# Interface variants of a minibinder against a terminase-like protein

## The starting design

The starting design was a 67-residue minibinder that laid two helices and an N-terminal loop against a largely helical surface of a terminase-like family protein from Alphaproteobacteria. Nothing was assayed; all structures and effects on binding were model predictions.

Target sequence: MNAVSIALRKTWKKKWLTLLPPDLVVHLTHEWPFWARPDQLAPQHEDWFTWLVLGGRGAGKTRTGAEWVRGLAETGAASRIALVGETYQDVREVMIDGESGLMAIPRAKWRPSYEASRRRLVWPNGATAQCFSAEDPEGLRGYQFDAAWSDELCKWRYADTAWSNLQLGLRLGDRPRQVVTTTPRPTVLIKRLMGCQGHESDPRVHLGEQGEPRRDVPQ

Starting binder sequence: MKKLAEVVSSEQLQNMFDALLQLLKSERAKGPSDAFLQALAEGVMRTFKDHPDFARLAARIRRLFRQ

Here is the predicted structure of the unmutated complex.
Amino acid sequence: MNAVSIALRKTWKKKWLTLLPPDLVVHLTHEWPFWARPDQLAPQHEDWFTWLVLGGRGAGKTRTGAEWVRGLAETGAASRIALVGETYQDVREVMIDGESGLMAIPRAKWRPSYEASRRRLVWPNGATAQCFSAEDPEGLRGYQFDAAWSDELCKWRYADTAWSNLQLGLRLGDRPRQVVTTTPRPTVLIKRLMGCQGHESDPRVHLGEQGEPRRDVPQ
Amino acid sequence: MKKLAEVVSSEQLQNMFDALLQLLKSERAKGPSDAFLQALAEGVMRTFKDHPDFARLAARIRRLFRQ
């Protein structure tokens, strides 16, 4: 139901766009709130630090993380962003160059440049996103960030060390915040973030579970 | 940077919501359920939730599904 319902909503939104003047269509085409499901939009309240986005394959969690980073960078709400993936290759091929990645989703005017030697993106307004791999958790040391996007946290090889190093650096500005996009797995770290099985819930974690292909199958 | 609500005038939003209303009326006659059409309309309208005219214009759309 989810994939078909998503496609039908996009079709209807496109039909409505054909009825509008072209100048309005240009504005709407790149407005993420227009296309997003409610579970793909960041929490509106001011009390969260971590937005934990749990979703299966095809749920749109990568697009959710990328659009959040894009919105922060383009508006200037964040200027020193960490991008952390399972591997450097995944950061490059999924978070940056993929169909839902940071190079694909903006207007051409706002597309960041990728500086390969520095492993970072630079937006036209000077905001930067620095790339990191959870396979090299020490690479995170010595940086400060005002926002972070961690992808596939439940698959990170050295998750506790990489996560800890990221948290130590996530201190820039008056409201540092982060999004985590991951297929859920029963790791100690994810259970701690969710407040499961004896862990005290962190009131600054906002849990977002994204729609997934619905199949209630026998265990 | 600027929000969509700051770049869309009252007249532009009125025209956009009028087009939405006409599309919903046309499609309602063709088979989609009121529940589906109402969910679609709310999804589109939320983009403009911070616009000064939103409450008034959204009310016109929502009225379509009240009877």

The binder's first helix ran along target Trp12, Lys15, Trp16 and Leu19. Its second helix covered the same tryptophans and extended to target Phe34, while its N-terminal loop lay against target His27 and Glu31. Each trial was built on and compared with the reference, the best design up to that point.

## The N-terminal loop and second helix

In trial 1, changing binder Leu4 to Ile gave a much higher predicted affinity. Leucine had rested against target His27 and Glu31. Isoleucine kept both contacts, reached target Leu28 and formed a backbone hydrogen bond to Glu31, while binder Thr47 also met Leu28. Branching nearer the backbone may have settled the loop into a better fit. This variant became the reference.

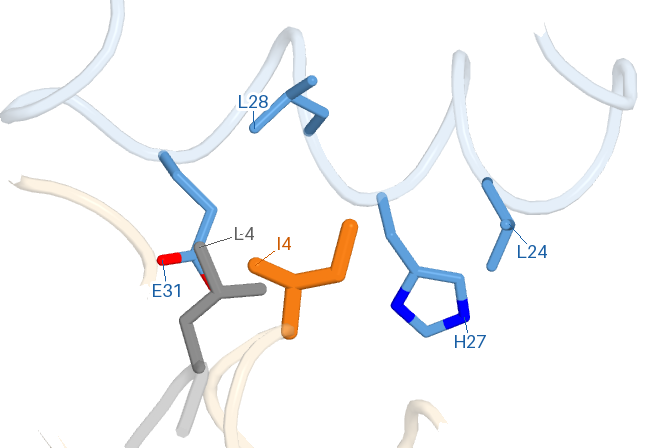
Binder Leu4 (gray) to Ile (orange), with target Leu24, His27, Leu28 and Glu31 in blue. Here and below, any dashes link polar atoms that lie close in one sampled model; the discussion ignores those that don't recur across predictions.

Trial 2, binder Gly43 to Asp, was expected to enhance affinity. Glycine had only grazed target Pro33, whereas aspartate formed salt bridges from the second helix to target Arg9 and Lys13. Matching this basic patch with a negative charge probably explained the gain, and the change was carried forward.

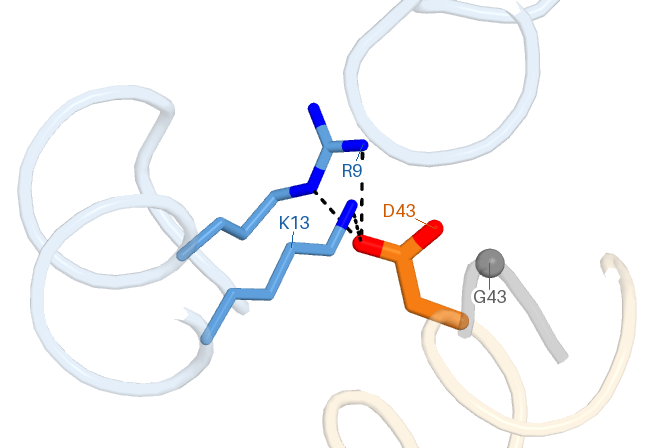
Binder Gly43 to Asp, with target Arg9 and Lys13.

Binder Phe48 to Ala, in trial 3, scored below the reference. The ring had lain against target Trp16 and Leu28, and alanine made no lasting contact. A methyl group was presumably too small to cover this hydrophobic surface.

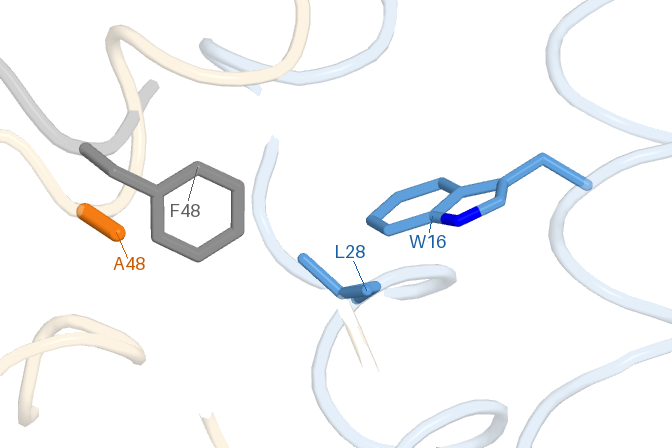
Binder Phe48 to Ala, with target Trp16 and Leu28.

Trial 4 combined binder Leu40 to Phe with Arg46 to Lys and was predicted to be beneficial. Position 40 stayed on target Trp12 and exchanged Arg9 for Lys13. Binder Arg46 had hydrogen-bonded to the backbone of target Pro33 and Ala36, but sat near the like charge of target Lys13; its replacement had no stable contact. Either altered packing or reduced repulsion could have helped, and this trial did not separate them. Both changes entered the reference.

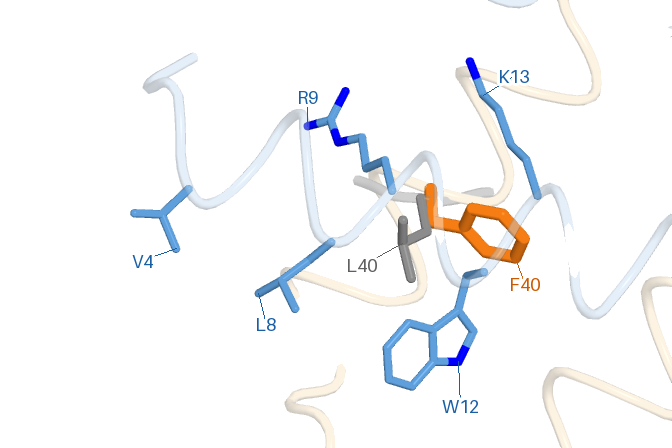
Binder Leu40 to Phe, with target Leu8, Arg9, Trp12 and Lys13.

Trial 5 changed binder Lys2 to Ser and Gln12 to Met, and predicted affinity was lower. Serine hydrogen-bonded to target Glu31 in place of the earlier backbone bond to target His27, and binder Ile4 lost its own bond to Glu31. Methionine gave up a marginal contact with target Leu24. Disturbed loop bonding was a plausible cause, although neither change was tested alone.

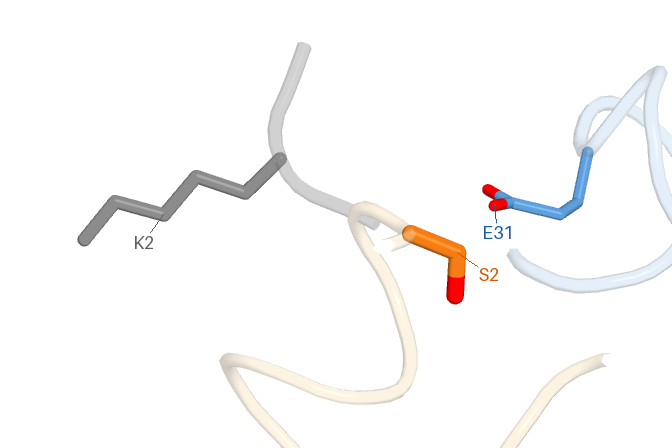
Binder Lys2 to Ser near target Glu31, with the old binder superimposed on the new pose.

With binder Phe40 to Tyr, trial 6 was less likely to bind, by the model. Tyrosine preserved the packing against target Trp12 and Lys13 and added a hydrogen bond to the Trp12 backbone. These contacts did not explain the decline, though partly burying a hydroxyl can cost more than its bond repays.

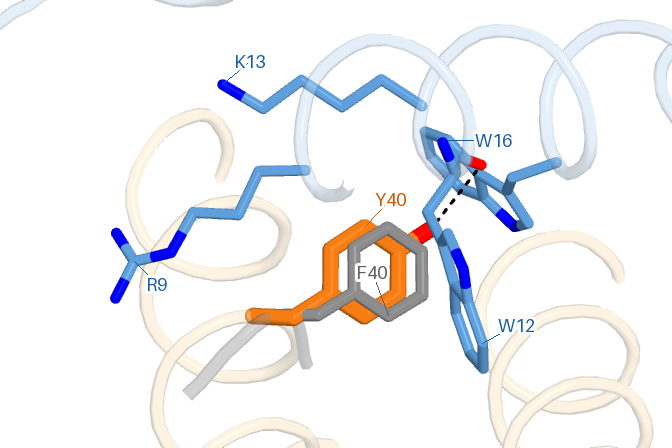
Binder Phe40 to Tyr, with target Arg9, Trp12, Lys13 and Trp16.

Trial 7 returned binder Ile4 to Leu and was expected to reduce affinity. Leucine still touched target His27 and Leu28 but lost both the packing and the backbone bond with Glu31. As in trial 1, side-chain shape appeared to govern how the loop sat.

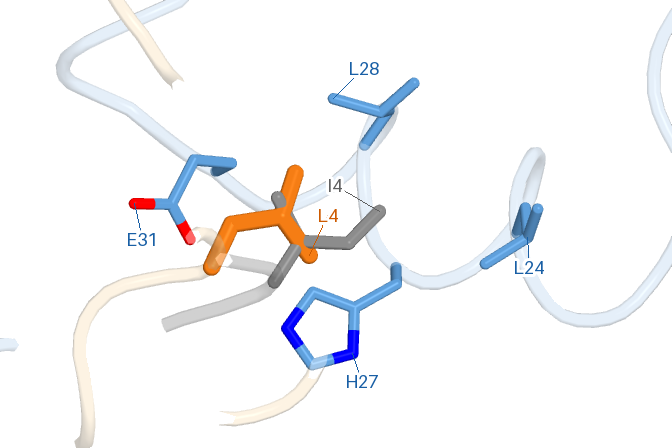
Binder Ile4 to Leu, with target Leu24, His27, Leu28 and Glu31.

Binder Phe36 to Asp was predicted to be neutral in trial 8. Phenylalanine had covered target Leu8, Arg9 and Trp12, of which aspartate kept only Trp12. New contacts from binder Glu27 and Leu37 to that tryptophan may have compensated. The reference retained Phe36.

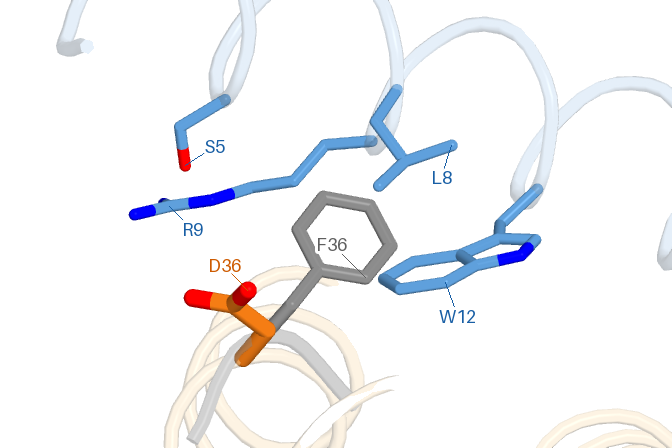
Binder Phe36 to Asp, with target Ser5, Leu8, Arg9 and Trp12.

## The target tryptophans and their charged neighbours

Trial 9 paired binder Leu20 to Phe with Asp43 to Asn and scored far below the reference. Position 20 remained against target Trp16, but uncharged asparagine lost the salt bridges to target Arg9 and Lys13. The backbone bonds from binder Lys2 and Ile4 also disappeared. A cost for removing the charge would agree with trial 2, although the larger residue at position 20 may have contributed.

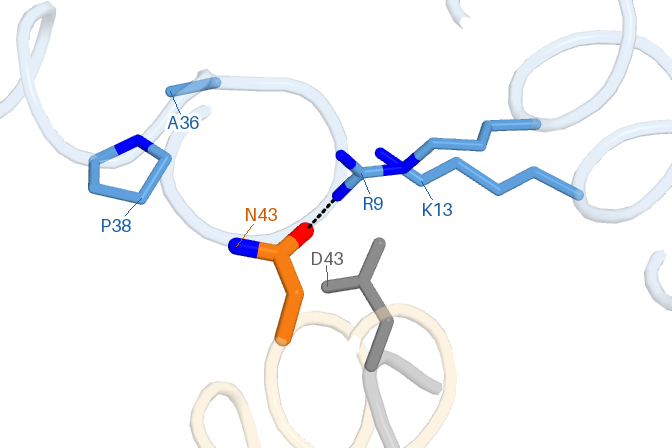
Binder Asp43 to Asn, with target Arg9, Lys13, Ala36 and Pro38.

In trial 10, binder Leu23 to Met and Val44 to Phe together made binding much less likely, by the model. Leu23 had contacted target Lys15 and Trp16, and Val44 had fitted among target Lys13, Trp16 and Phe34. The variant could not be placed reliably, so its contacts offered no way to apportion the loss.

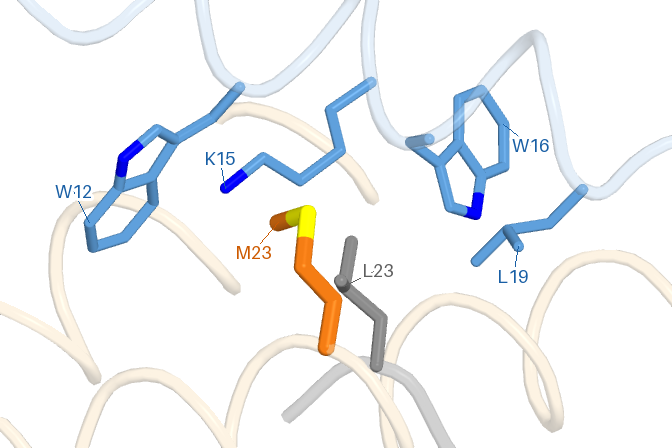
Binder Leu23 to Met, with target Trp12, Lys15, Trp16 and Leu19.

Trial 11, binder Glu27 to Thr, was predicted to be strongly deleterious. Threonine maintained the first helix's contact with target Trp12 but could not replace the salt bridge to target Lys15. The binder shifted, and its Lys2 and Ile4 lost their backbone bonds, suggesting that the charge pair helped position the whole interface.

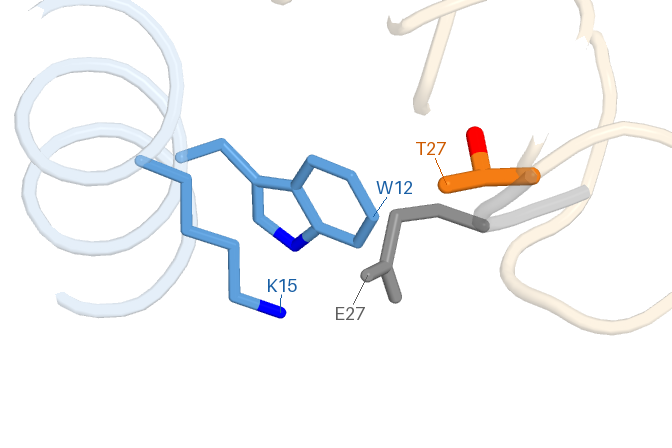
Binder Glu27 to Thr, with target Trp12 and Lys15.

## The surface around target His27 and Leu28

Changing binder Val7 to Arg in trial 12 lowered predicted affinity. Valine had only brushed target His27, whereas arginine formed a salt bridge with target Glu31. However, both loop backbone bonds were lost, as was the contact between binder Ala19 and target Leu19. The new charge pair apparently did not repay those losses.

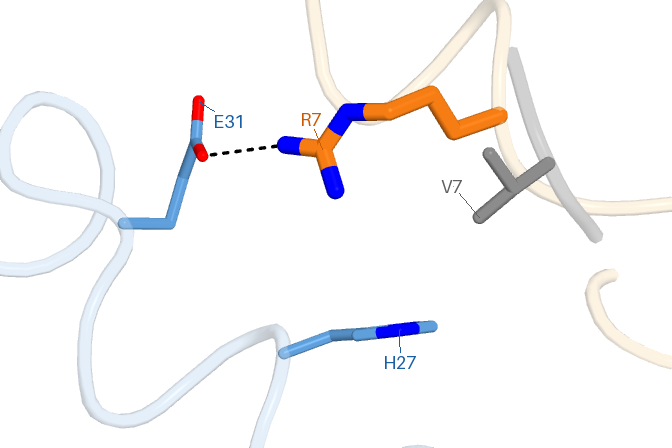
Binder Val7 to Arg, with target His27 and Glu31.

Binder Phe48 to Ile, in trial 13, scored far below the reference. Isoleucine did not sustain the contact with target Trp16, and binder Lys2 lost its bond to target His27. Together with the alanine variant, this suggested that position 48 needed the reach or flat face of a ring as well as hydrophobicity.

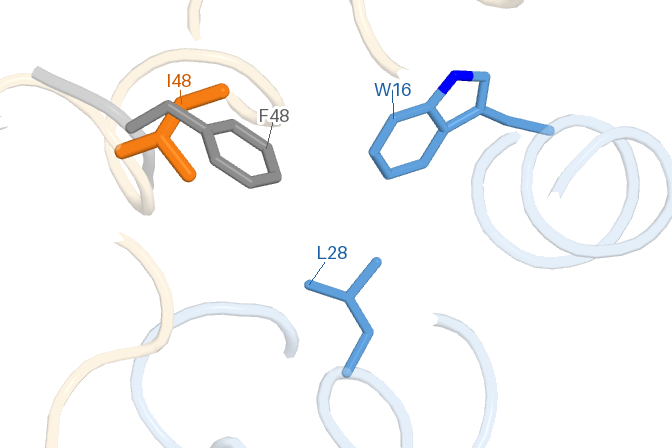
Binder Phe48 to Ile, with target Trp16 and Leu28.

## Packing along the binder helices

Trial 14 changed binder Phe40 to Ile and left predicted affinity about the same. Isoleucine lay against target Arg9 and Trp12 instead of Trp12 and Lys13, while binder Leu23 and Leu37 gained contacts with that tryptophan. An aliphatic side chain seemed sufficient here, but the reference was unchanged.

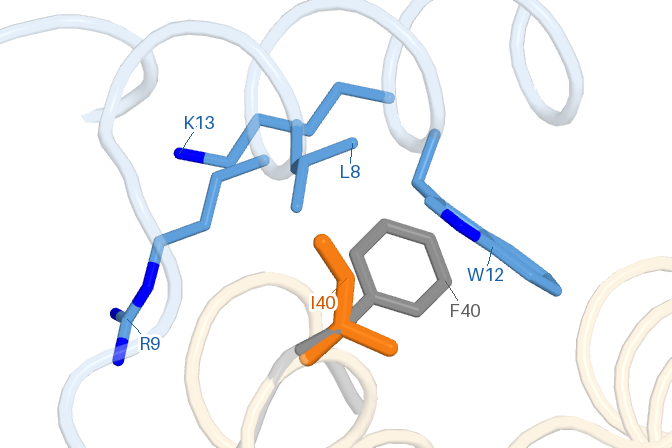
Binder Phe40 to Ile, with target Leu8, Arg9, Trp12 and Lys13.

Returning binder Phe40 to Leu in trial 15 scored about level with the reference, which kept Phe40. Leucine held on to target Trp12 and let go of Lys13. Because this variant retained binder Lys46, it implied that the gain in trial 4 owed more to replacing Arg46, perhaps through reduced repulsion, than to adding the ring.

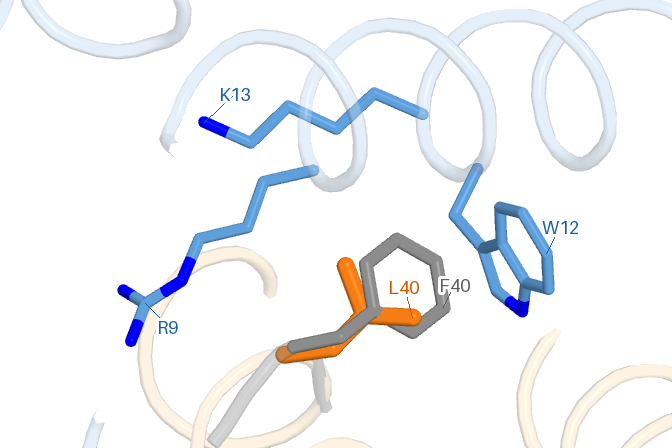
Binder Phe40 to Leu, with target Arg9, Trp12 and Lys13.

Trial 16, binder Val44 to Phe alone, was expected to reduce affinity sharply. No dependable binding arrangement emerged, probably because the space among target Lys13, Trp16 and Phe34 accommodated valine but not a ring. This change could have accounted for trial 10 by itself, leaving the effect of binder Met23 unknown.

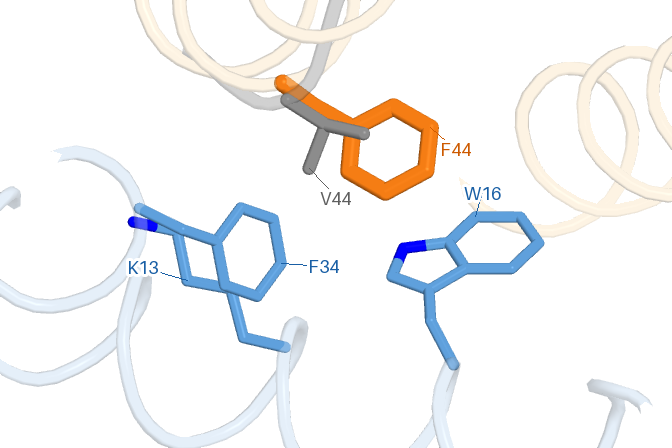
Binder Val44 to Phe, with target Lys13, Trp16 and Phe34.

For trial 17, binder Val7 to Gly with Leu23 to Ala, predicted affinity was much lower. The binder's placement became uncertain. Alanine would shorten the side chain that had covered target Lys15 and Trp16, and glycine could loosen the loop near target His27, but neither effect was isolated.

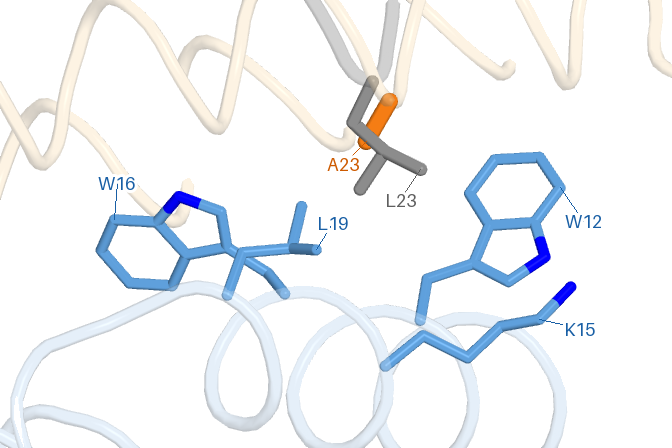
Binder Leu23 to Ala, with target Trp12, Lys15, Trp16 and Leu19.

Trial 18 combined binder Phe36 to Asp with Lys49 to Pro and was far less likely to bind, by the model. The complex could not be modelled with confidence. Since Asp36 alone had been neutral, the proline or the combination was implicated. Lys49 had made no persistent target contact, so proline may have acted by distorting the backbone just beyond the second helix.

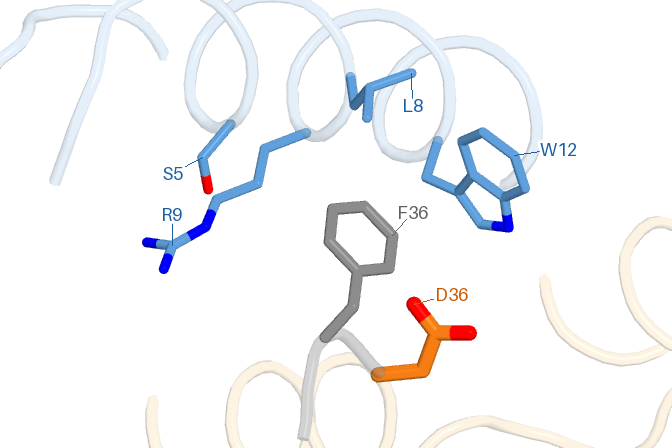
Binder Phe36 to Asp near target Ser5, Leu8, Arg9 and Trp12, with the variant superimposed on the earlier design's pose.

## The complete interface

The best design was that of trial 4, carrying Leu4 to Ile, Leu40 to Phe, Gly43 to Asp and Arg46 to Lys. It scored far above the start, and its interface was predicted with confidence.

Final binder sequence: MKKIAEVVSSEQLQNMFDALLQLLKSERAKGPSDAFLQAFAEDVMKTFKDHPDFARLAARIRRLFRQ

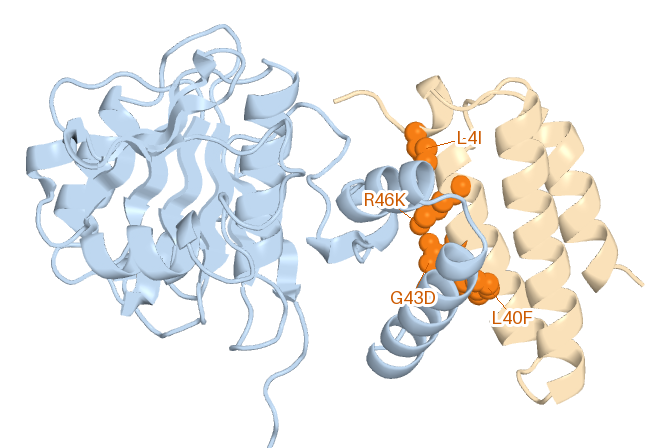
The final complex, with the target in pale blue, the binder in pale orange and side chains differing from the start as orange spheres.

The predictions favored hydrophobic cover over target Trp12 and Trp16, bordered by acidic side chains. Binder Met16, Leu20, Leu23, Val44 and Phe48 surrounded Trp16, with a compact residue preferred at position 44 and an aromatic ring at 48. Near Trp12 the binder had more freedom: position 40 accepted Phe, Leu or Ile, and position 36 tolerated Asp. Negative charge was favored at binder position 27, facing target Lys15, and at 43, facing target Arg9 and Lys13, while Lys appeared preferable to Arg at binder position 46. In the loop, the model preferred Ile4, with backbone hydrogen bonds from binder positions 2 and 4 to target His27 and Glu31.

The binder changes to avoid, by these predictions, were removal of either acidic side chain, a bulky ring at 44, loss of the ring at 48, Tyr at 40, Arg at 7 and probably Pro at 49. An added hydrogen bond or salt bridge did not by itself ensure higher predicted affinity.